# Fitting a nanobody to an acidic loop and helix of alkylmercury lyase

This site on alkylmercury lyase from Actinomycetes poses a mixed chemical problem. An acidic loop lies beside a helix bearing both leucines and polar side chains, so a binder must cover hydrocarbon without burying charges or hydrogen-bonding groups unpaired. The binder here was a nanobody, whose residues are numbered sequentially rather than by an antibody convention. All structures and binding outcomes were computed, not measured in the lab.

Target sequence: MEIELAVVPDCPNAEAARQVLRQALAEIELDGAALVTRVVSSEAEAREIGFVGSPSIRFNGQDPFVEPGQQVGLSCRMYRTPAGLRGVPGVQAVRQALLDALTAESP

Starting nanobody sequence: EVQLVESGGGLVQPGGSLRLSCAASGGTISSRLIGWFRQAPGKEREFVAAIYWKVGYIAYADSVKGRFTISADNSKNTAYLQMNSLKPEDTAVYYCAKIRLGGDYDWGQGTLVTVSS

In silico complex, binder last:
């Protein structure tokens, strides 16, 4: 499994997103997993990978948090969490999406 | 080195029920992602259900939702797959596995389920 954090240059939520992802990995005892950071700096790149805003978390090249109607672009992204709207997803949501990605992989 | 042993397979009529067991040794299943998979003759193994008891995670393949239930009994270090409303299409060897990030799963030996009139 490839685990990627995609951000725009100087994204103010990049480190917070990284910490949420590390916490989710630790909670399911996968803290040895490699995390790759990708900087998305052009509209063409955003279109190529389906980047809908910063930060985005991607598992095997797919963003599990994309909602219908979200547009490709270099904008800041908001996530719905139990604590309200935030610039990063909640740890439980990331953990759930990670486990779903693991069970979707072919053995 | 976790070892997994499946049991509870057999021959059952359509509409019937079976409960499969996945007994683990050499490691605890409650803190691991445990999955049931099945393989029909001449086909690839396919996902059926998974449980990660410690974090409260359960998932099912669409083809079995509403008919199969995965559970775990931590005191017995055993995962279960309750299979109800069985169909001929459910005929397969059922495998229990520890699912891992790198794709190198720890597989059990398999237990045969045959659904036939």
């Amino acid at each position: 499994m490839e685990i990627e954090l995609a951000v725009v240059p100087d994204c103010p939520n990049a480190e917070a997103a990284r910490q949420v992802l590390r916490q989710a990995l630790a909670e399911i005892e996968l803290d040895g997993a490699a995390l790759v950071t990708r900087v998305v700096s052009s509209e063409a790149e955003a279109r190529e990978i389906g980047f809908v805003g910063s930060p985005s978390i991607r598992f095997n090249g797919q963003d599990p948090f994309v909602e219908p109607g979200q547009q490709v672009g270099l904008s800041c992204r908001m996530y719905r969490t139990p604590a309200g709207l935030r610039g990063v997803p909640g740890v439980q949501a990331v953990r759930q999406a990670l486990l779903d990605a693991l069970t979707a992989e072919s053995p | 080195e976790v070892q997994l042993v499946e049991s509870g397979g057999g021959l059952v009529q359509p509409g019937g029920s079976l409960r499969l067991s996945c007994a683990a040794s050499g490691g605890t299943i409650s803190s691991r992602l445990i999955g049931w998979f099945r393989q029909a003759p001449g086909k690839e193994r396919e996902f059926v259900a998974a449980i990660y008891w410690k974090v409260g995670y359960i998932a099912y393949a669409d083809s079995v939702k509403g008919r199969f239930t995965i559970s775990a009994d931590n005191s017995k270090n055993t995962a279960y797959l309750q299979m109800n409303s069985l169909k001929p299409e459910d005929t397969a060897v059922y495998y229990c596995a520890k699912i891992r990030l790198g794709g190198d799963y720890d597989w059990g030996q398999g237990t045969l389920v045959t659904v036939s009139s």

In the starting model, the nanobody's Arg32 in CDR1 and Lys54 in CDR2 formed salt bridges with target Glu29. Its Leu33 and Tyr57 lay against the helix, while its Leu101 in CDR3 reached the target's N-terminus and loop. Its Phe47 touched target Thr103, and its Phe37, Tyr105 and Trp107 gathered around target Pro107. Each trial was made from, and compared with, the best design so far.

## The helix face and acidic loop

In trial 1, the paired replacements Y57R and L101Y greatly reduced predicted affinity. Binder Tyr57 in CDR2 had covered target Gln96, Leu99, Asp100 and Thr103 and hydrogen-bonded to the helix, while binder Leu101 had touched target Met1, Leu30, Ala33 and Leu102. The variant could not be placed reliably, and this trial alone could not divide the blame. Both replacements were dropped.

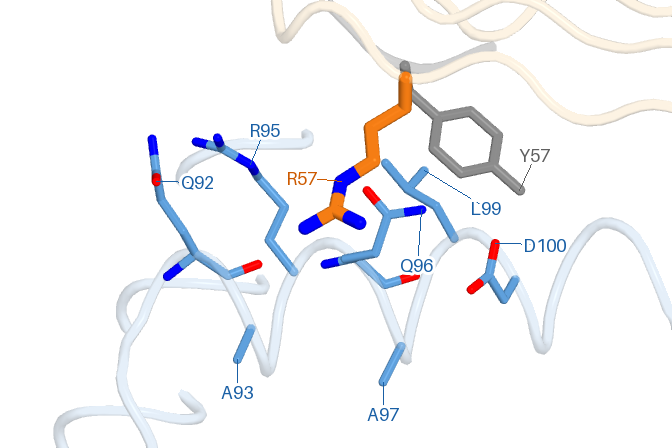
Y57R overlaid on the earlier pose near target Gln96, Leu99 and Asp100, with the old side chain gray, the new one orange and target residues blue. These views use one predicted model apiece and draw its polar contacts as dashes; the text follows the consensus of the predictions, so the two can differ.

Trial 2 tested Y52I in CDR2, and it looked like an upgrade in predicted binding. Isoleucine kept the tyrosine's contacts with target Ile28 and Leu99 but lost its hydrogen bond to the Ile28 backbone. Binder Ser31 gained backbone and side-chain hydrogen bonds with target Glu29, and binder Val55 reached Ile28, although Lys54 lost its salt bridge. The smaller hydrophobic side chain may have let the loops settle closer together. Y52I was carried forward.

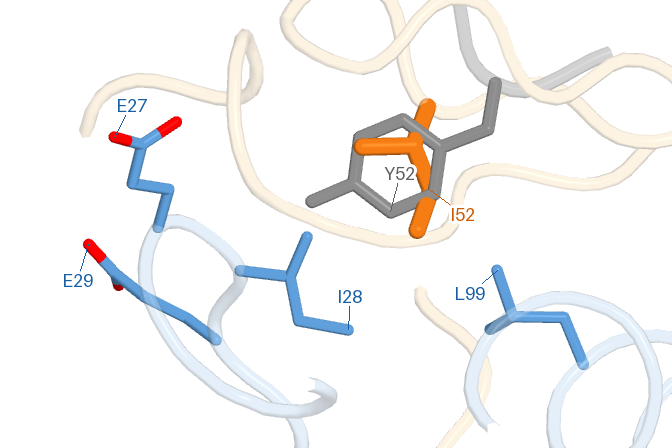
Y52I beside target Ile28, Glu29 and Leu99.

Trial 3, S31D in CDR1, was a large predicted regression. The serine's hydrogen bonds with target Glu29 gave way to an uncertain binding pose. Aspartate probably suffered from bringing negative charge close to target Glu27 and Glu29, and serine stayed.

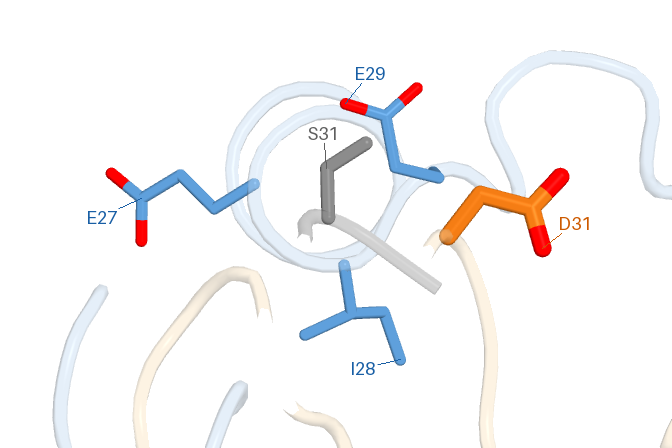
S31D near target Glu27, Ile28 and Glu29.

For R32H in trial 4, predicted binding was down. The CDR1 arginine had lain against target Glu29 and formed a salt bridge with it, whereas histidine offered only a hydrogen bond. Binder Tyr57 also lost its packing against target Thr103. A shorter, mostly neutral side chain seemed a poorer partner for the carboxylate, and arginine was retained.

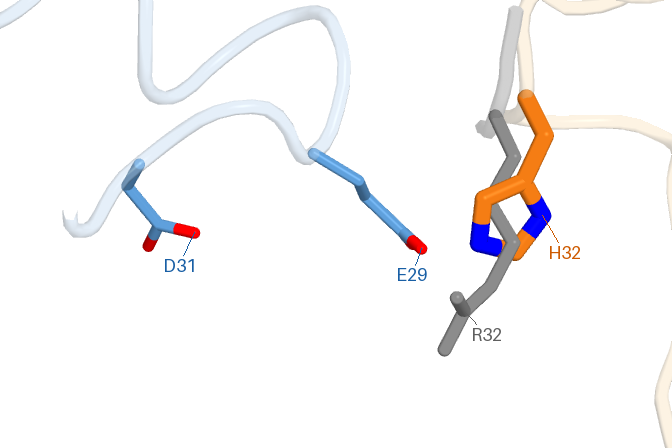
R32H near target Glu29 and Asp31.

The predicted effect of Y57N in trial 5 was negative. Tyrosine had hydrogen-bonded to target Asp100, Thr103 and the Leu99 backbone; asparagine bonded to Arg95 and Gln96 instead, and the nanobody shifted. Binder Ile58 and Ala59 found new helix contacts, but Ser31 and Val55 let go of the target loop. Asparagine apparently could not replace the ring's reach and surface, so it was discarded.

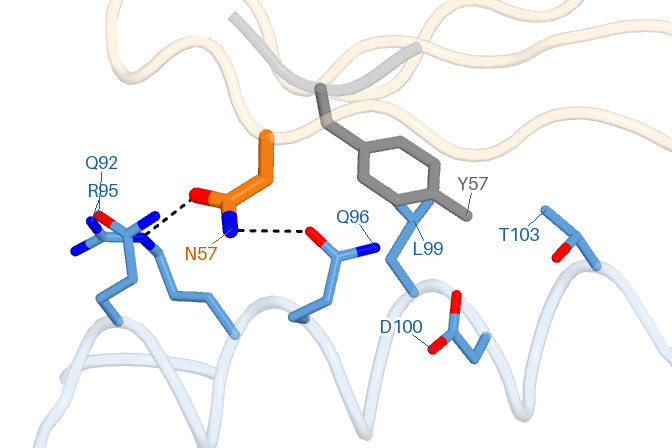
Y57N beside target Arg95, Gln96, Leu99, Asp100 and Thr103.

## The N-terminus and hydrophobic patch

The L101M replacement in trial 6 sharply lowered predicted affinity. In the best design so far, this CDR3 leucine made backbone hydrogen bonds with target Met1 and Asp31 and nestled against Met1, Leu30, Gly32, Ala33 and Leu102. Methionine yielded no dependable complex and was dropped. Hydrophobicity alone was evidently insufficient, and the longer chain may have disturbed the backbone pairing.

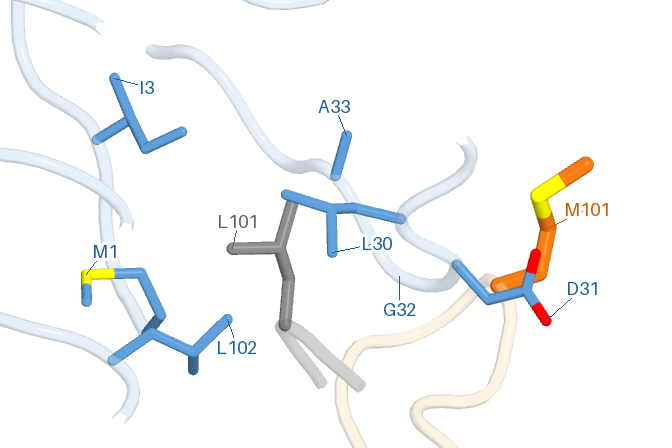
L101M overlaid on the earlier pose near target Met1, Leu30, Asp31 and Leu102.

Trial 7 checked L33W in CDR1, which looked like a major downgrade in modelled binding. Leucine had fitted against target Leu99, Leu102 and Thr103, but with tryptophan the pose was unresolved. The indole was plausibly too bulky for the space against the helix, and leucine stayed.

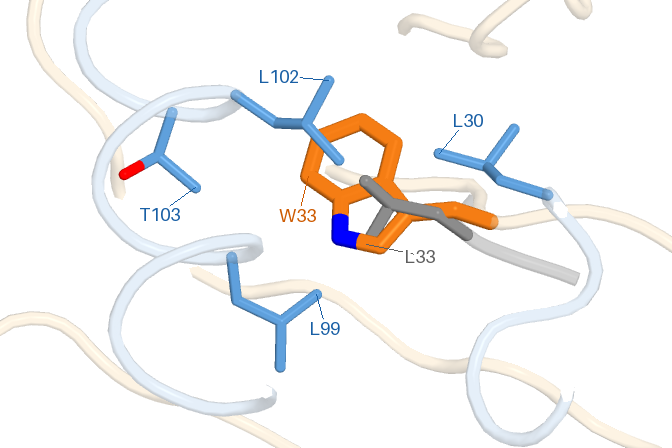
L33W facing target Leu99, Leu102 and Thr103.

Trial 8, L101Y on its own, fell far behind in predicted binding. Tyrosine touched target Met1, Ile3, Leu30 and Ala33 and hydrogen-bonded to the Met1 backbone, but the leucine's backbone-to-backbone bonds disappeared. So did the salt bridge from binder Lys98 to target Asp31 and the backbone bond from binder Ser31 to target Glu29. Despite a new contact between binder Arg45 and target Pro107, fitting the ring seemed to loosen the hold on the acidic loop. It was not kept.

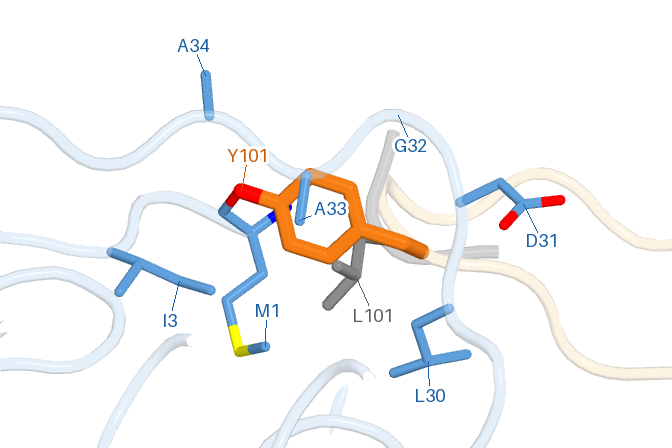
L101Y among target Met1, Ile3, Leu30 and Ala33.

For Y57F in trial 9, computed binding was far down. Phenylalanine preserved the ring but removed the hydroxyl that could bond to target Asp100 and Thr103, and no trustworthy pose emerged. Together with the asparagine result, this suggested that the helix needed a polar group held at the tip of a ring. Tyrosine remained.

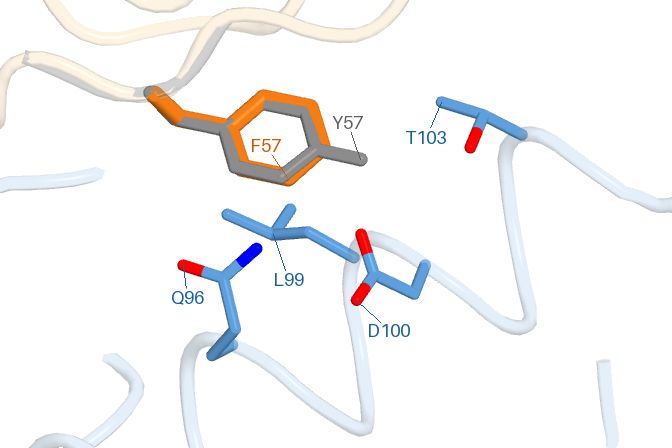
Y57F overlaid on the earlier pose beside target Gln96, Leu99, Asp100 and Thr103.

The predicted effect of I99L in trial 10 was strongly negative. This CDR3 isoleucine had touched target Leu102, and its isomer left the docking uncertain. That modest contact hardly explained so large a loss, though branching close to the backbone may have helped shape CDR3. Isoleucine was kept.

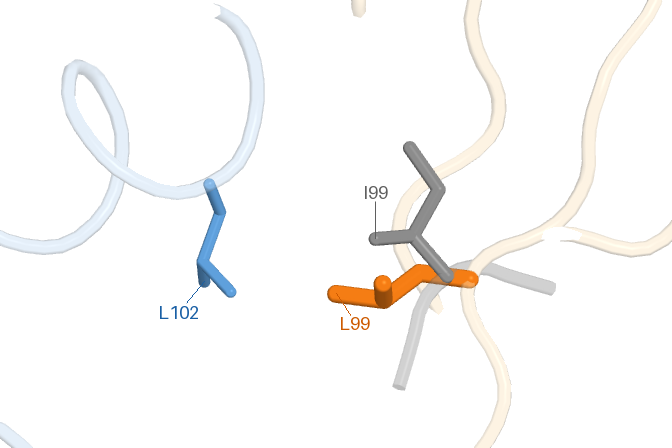
I99L near target Leu102.

In trial 11, L101N greatly weakened predicted affinity and was set aside. The leucine's backbone bonds and hydrophobic contacts gave way to an unreliable pose. Asparagine is close to leucine in size, but its amide would probably have been poorly satisfied beside target Leu30, Ala33 and Leu102.

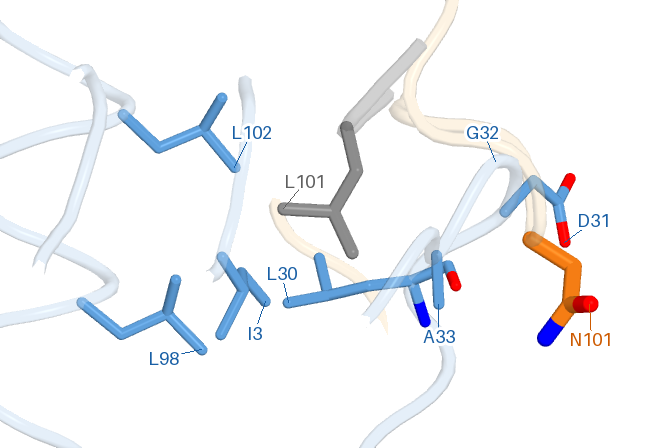
L101N overlaid on the earlier pose near target Leu30, Ala33 and Leu102.

## CDR3, CDR1 and the target's loops

Trial 12 examined Y105F in CDR3, and it looked like a steep downgrade in predicted binding. Tyrosine had rested against target Pro107, whereas the phenylalanine variant had no convincing pose. The missing hydroxyl had shown no hydrogen bond to the target, so the contacts left this result unexplained. Tyrosine stayed.

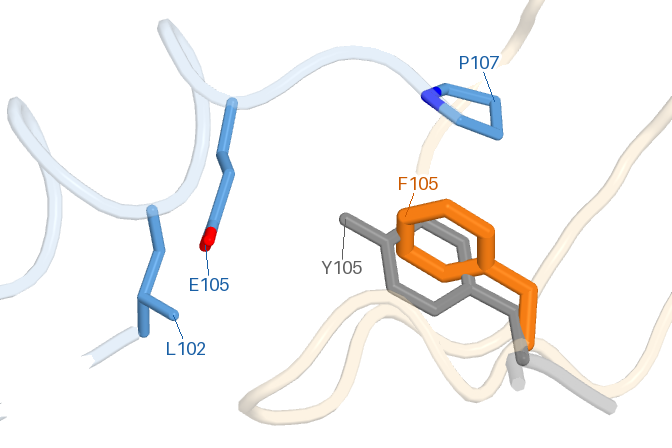
Y105F near target Leu102, Glu105 and Pro107.

Trial 13 combined S31T and I99S, a large predicted regression that was discarded. Binder Ser31 had bonded to target Glu29 and binder Ile99 had touched target Leu102, but the new complex could not be modelled with confidence. The earlier sensitivity of binder position 99 made I99S a suspect, although neither replacement was isolated.

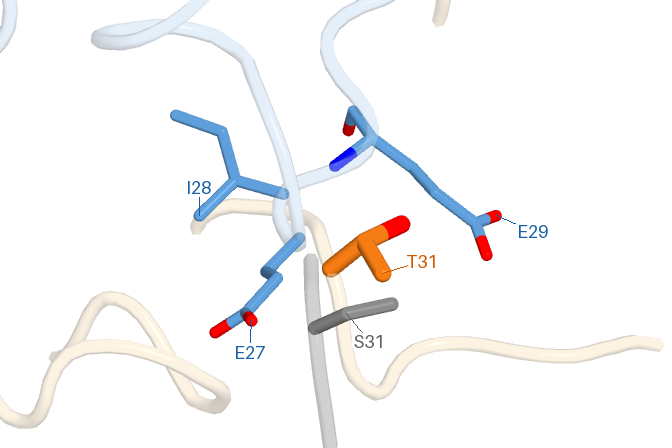
S31T overlaid on the earlier pose near target Glu27, Ile28 and Glu29.

For R100N in trial 14, predicted binding was sharply down, with no dependable pose. The CDR3 arginine had lain against target Asp31 without forming a salt bridge. Its length or its positive charge near the acidic loop may have mattered, and it was retained.

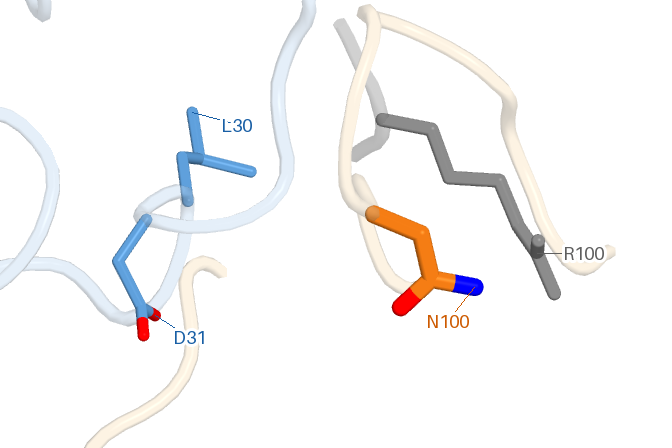
R100N near target Leu30 and Asp31.

The joint effect of S31T and G102S in trial 15 was positive for predicted binding. Binder Thr31 kept the serine's hydrogen bonds with target Glu29 and added contact with Glu27. In CDR3, where glycine had only grazed target Asp31 and Gly32, Ser102 made a backbone hydrogen bond with Asp31. Binder Leu101 exchanged contact with target Leu102 for Ile3. Both replacements restrict backbone freedom and may have steadied the loops, but their contributions could not be separated. Both were carried forward.

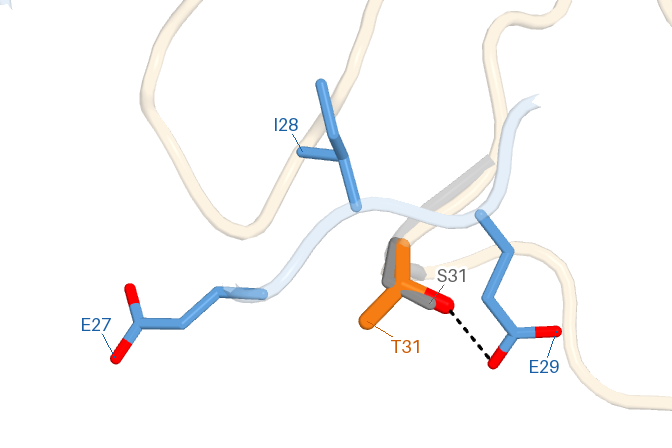
S31T beside target Glu27, Ile28 and Glu29.

The L101G replacement in trial 16 enhanced predicted affinity and was carried forward. Glycine gave up the leucine's packing against target Met1, Ile3, Leu30, Gly32 and Ala33, yet kept the backbone bonds with Met1 and Asp31. Binder Ser102 gained a backbone bond with Met1 and contact with Gly32, while binder Ile99 lost touch with target Leu102. This suggested that backbone pairing mattered most here: leucine was compatible with it, whereas methionine, tyrosine and asparagine may have interfered. Only glycine, however, was tried alongside Thr31 and Ser102.

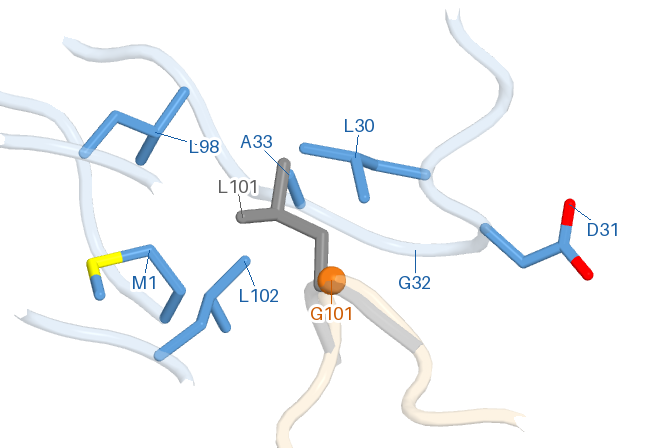
L101G beside target Met1, Leu30, Asp31 and Gly32.

Trial 17 checked Y105Q, which looked like a downgrade in computed binding and was dropped. Glutamine merely brushed target Ser106 and Pro107, losing the ring's contact with proline. Binder Phe37 reached Ser106, but binder Arg100 left target Asp31, and binder Ser102 lost its bond with Met1. Since phenylalanine had fared badly too, the whole tyrosine side chain may have helped position CDR3.

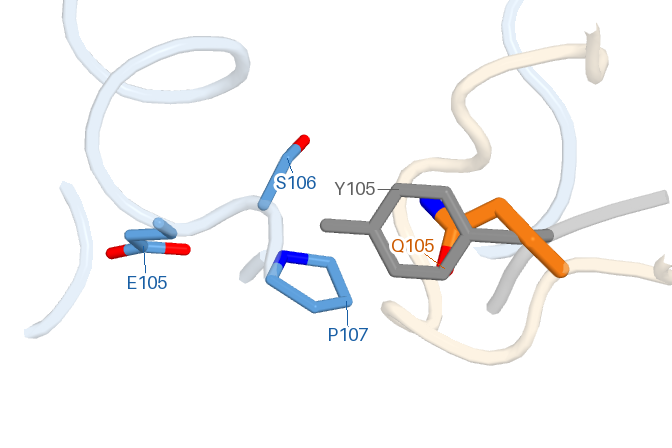
Y105Q near target Glu105, Ser106 and Pro107.

## The seam between loop and helix

Trial 18, V55F in CDR2, was a large predicted regression. Phenylalanine kept the valine's contacts with target Ile28 and Arg95 and added Glu27, while binder Leu33 regained target Leu99. However, binder Thr31 and Lys54 both lost Glu27, and Thr31 lost its backbone bond with Glu29. The ring appeared to crowd its neighbors off the loop, so valine stayed.

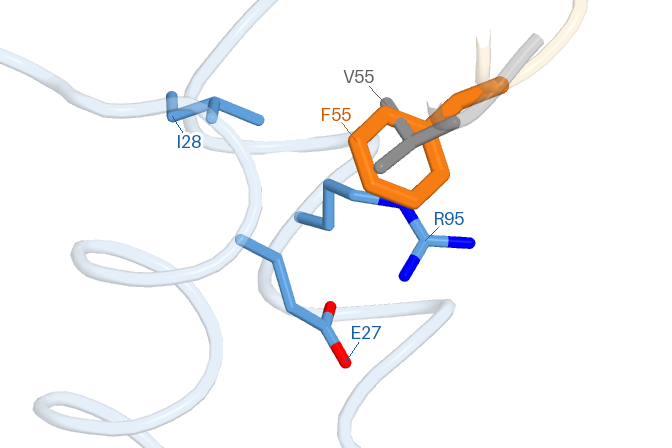
V55F beside target Glu27, Ile28 and Arg95.

## The whole interface

The best design overall carried S31T, Y52I, L101G and G102S. It was predicted to bind far better than the starting nanobody, with a confidently modelled interface.

Final nanobody sequence: EVQLVESGGGLVQPGGSLRLSCAASGGTISTRLIGWFRQAPGKEREFVAAIIWKVGYIAYADSVKGRFTISADNSKNTAYLQMNSLKPEDTAVYYCAKIRGSGDYDWGQGTLVTVSS

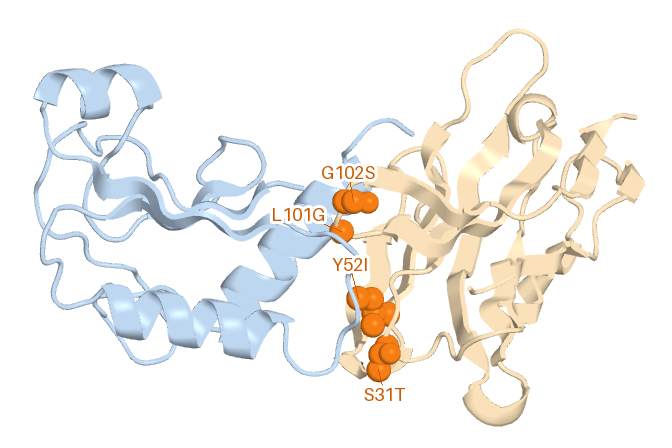
The whole final complex, with the target pale blue, the nanobody pale orange and side chains that differ from the start as orange spheres.

Along the target's acidic loop and N-terminus, the predictions favored backbone pairing supported by positive charge. Binder position 31 suited a small hydroxyl-bearing residue bonded to target Glu29, while binder Gly101 and Ser102 paired with the backbone of target Met1 and Asp31. Binder Arg32 and Lys98 supplied salt bridges to target Glu29 and Asp31, respectively, with binder Arg100 also lying against Asp31.

Around the helix, the predictions favored moderately sized aliphatic side chains at binder positions 33, 52 and 55, and tyrosine at 57 for both its ring and its hydroxyl. They also favored keeping binder Ile99, and keeping binder Tyr105 among the aromatics around target Pro107.

They argued against negative charge at binder position 31, shorter neutral substitutes for Arg32 or Arg100, large rings at 33, 55 or 101, and methionine or asparagine at 101. Added side-chain contact was predicted to be a poor trade when it cost the backbone hydrogen bonds along the acidic loop.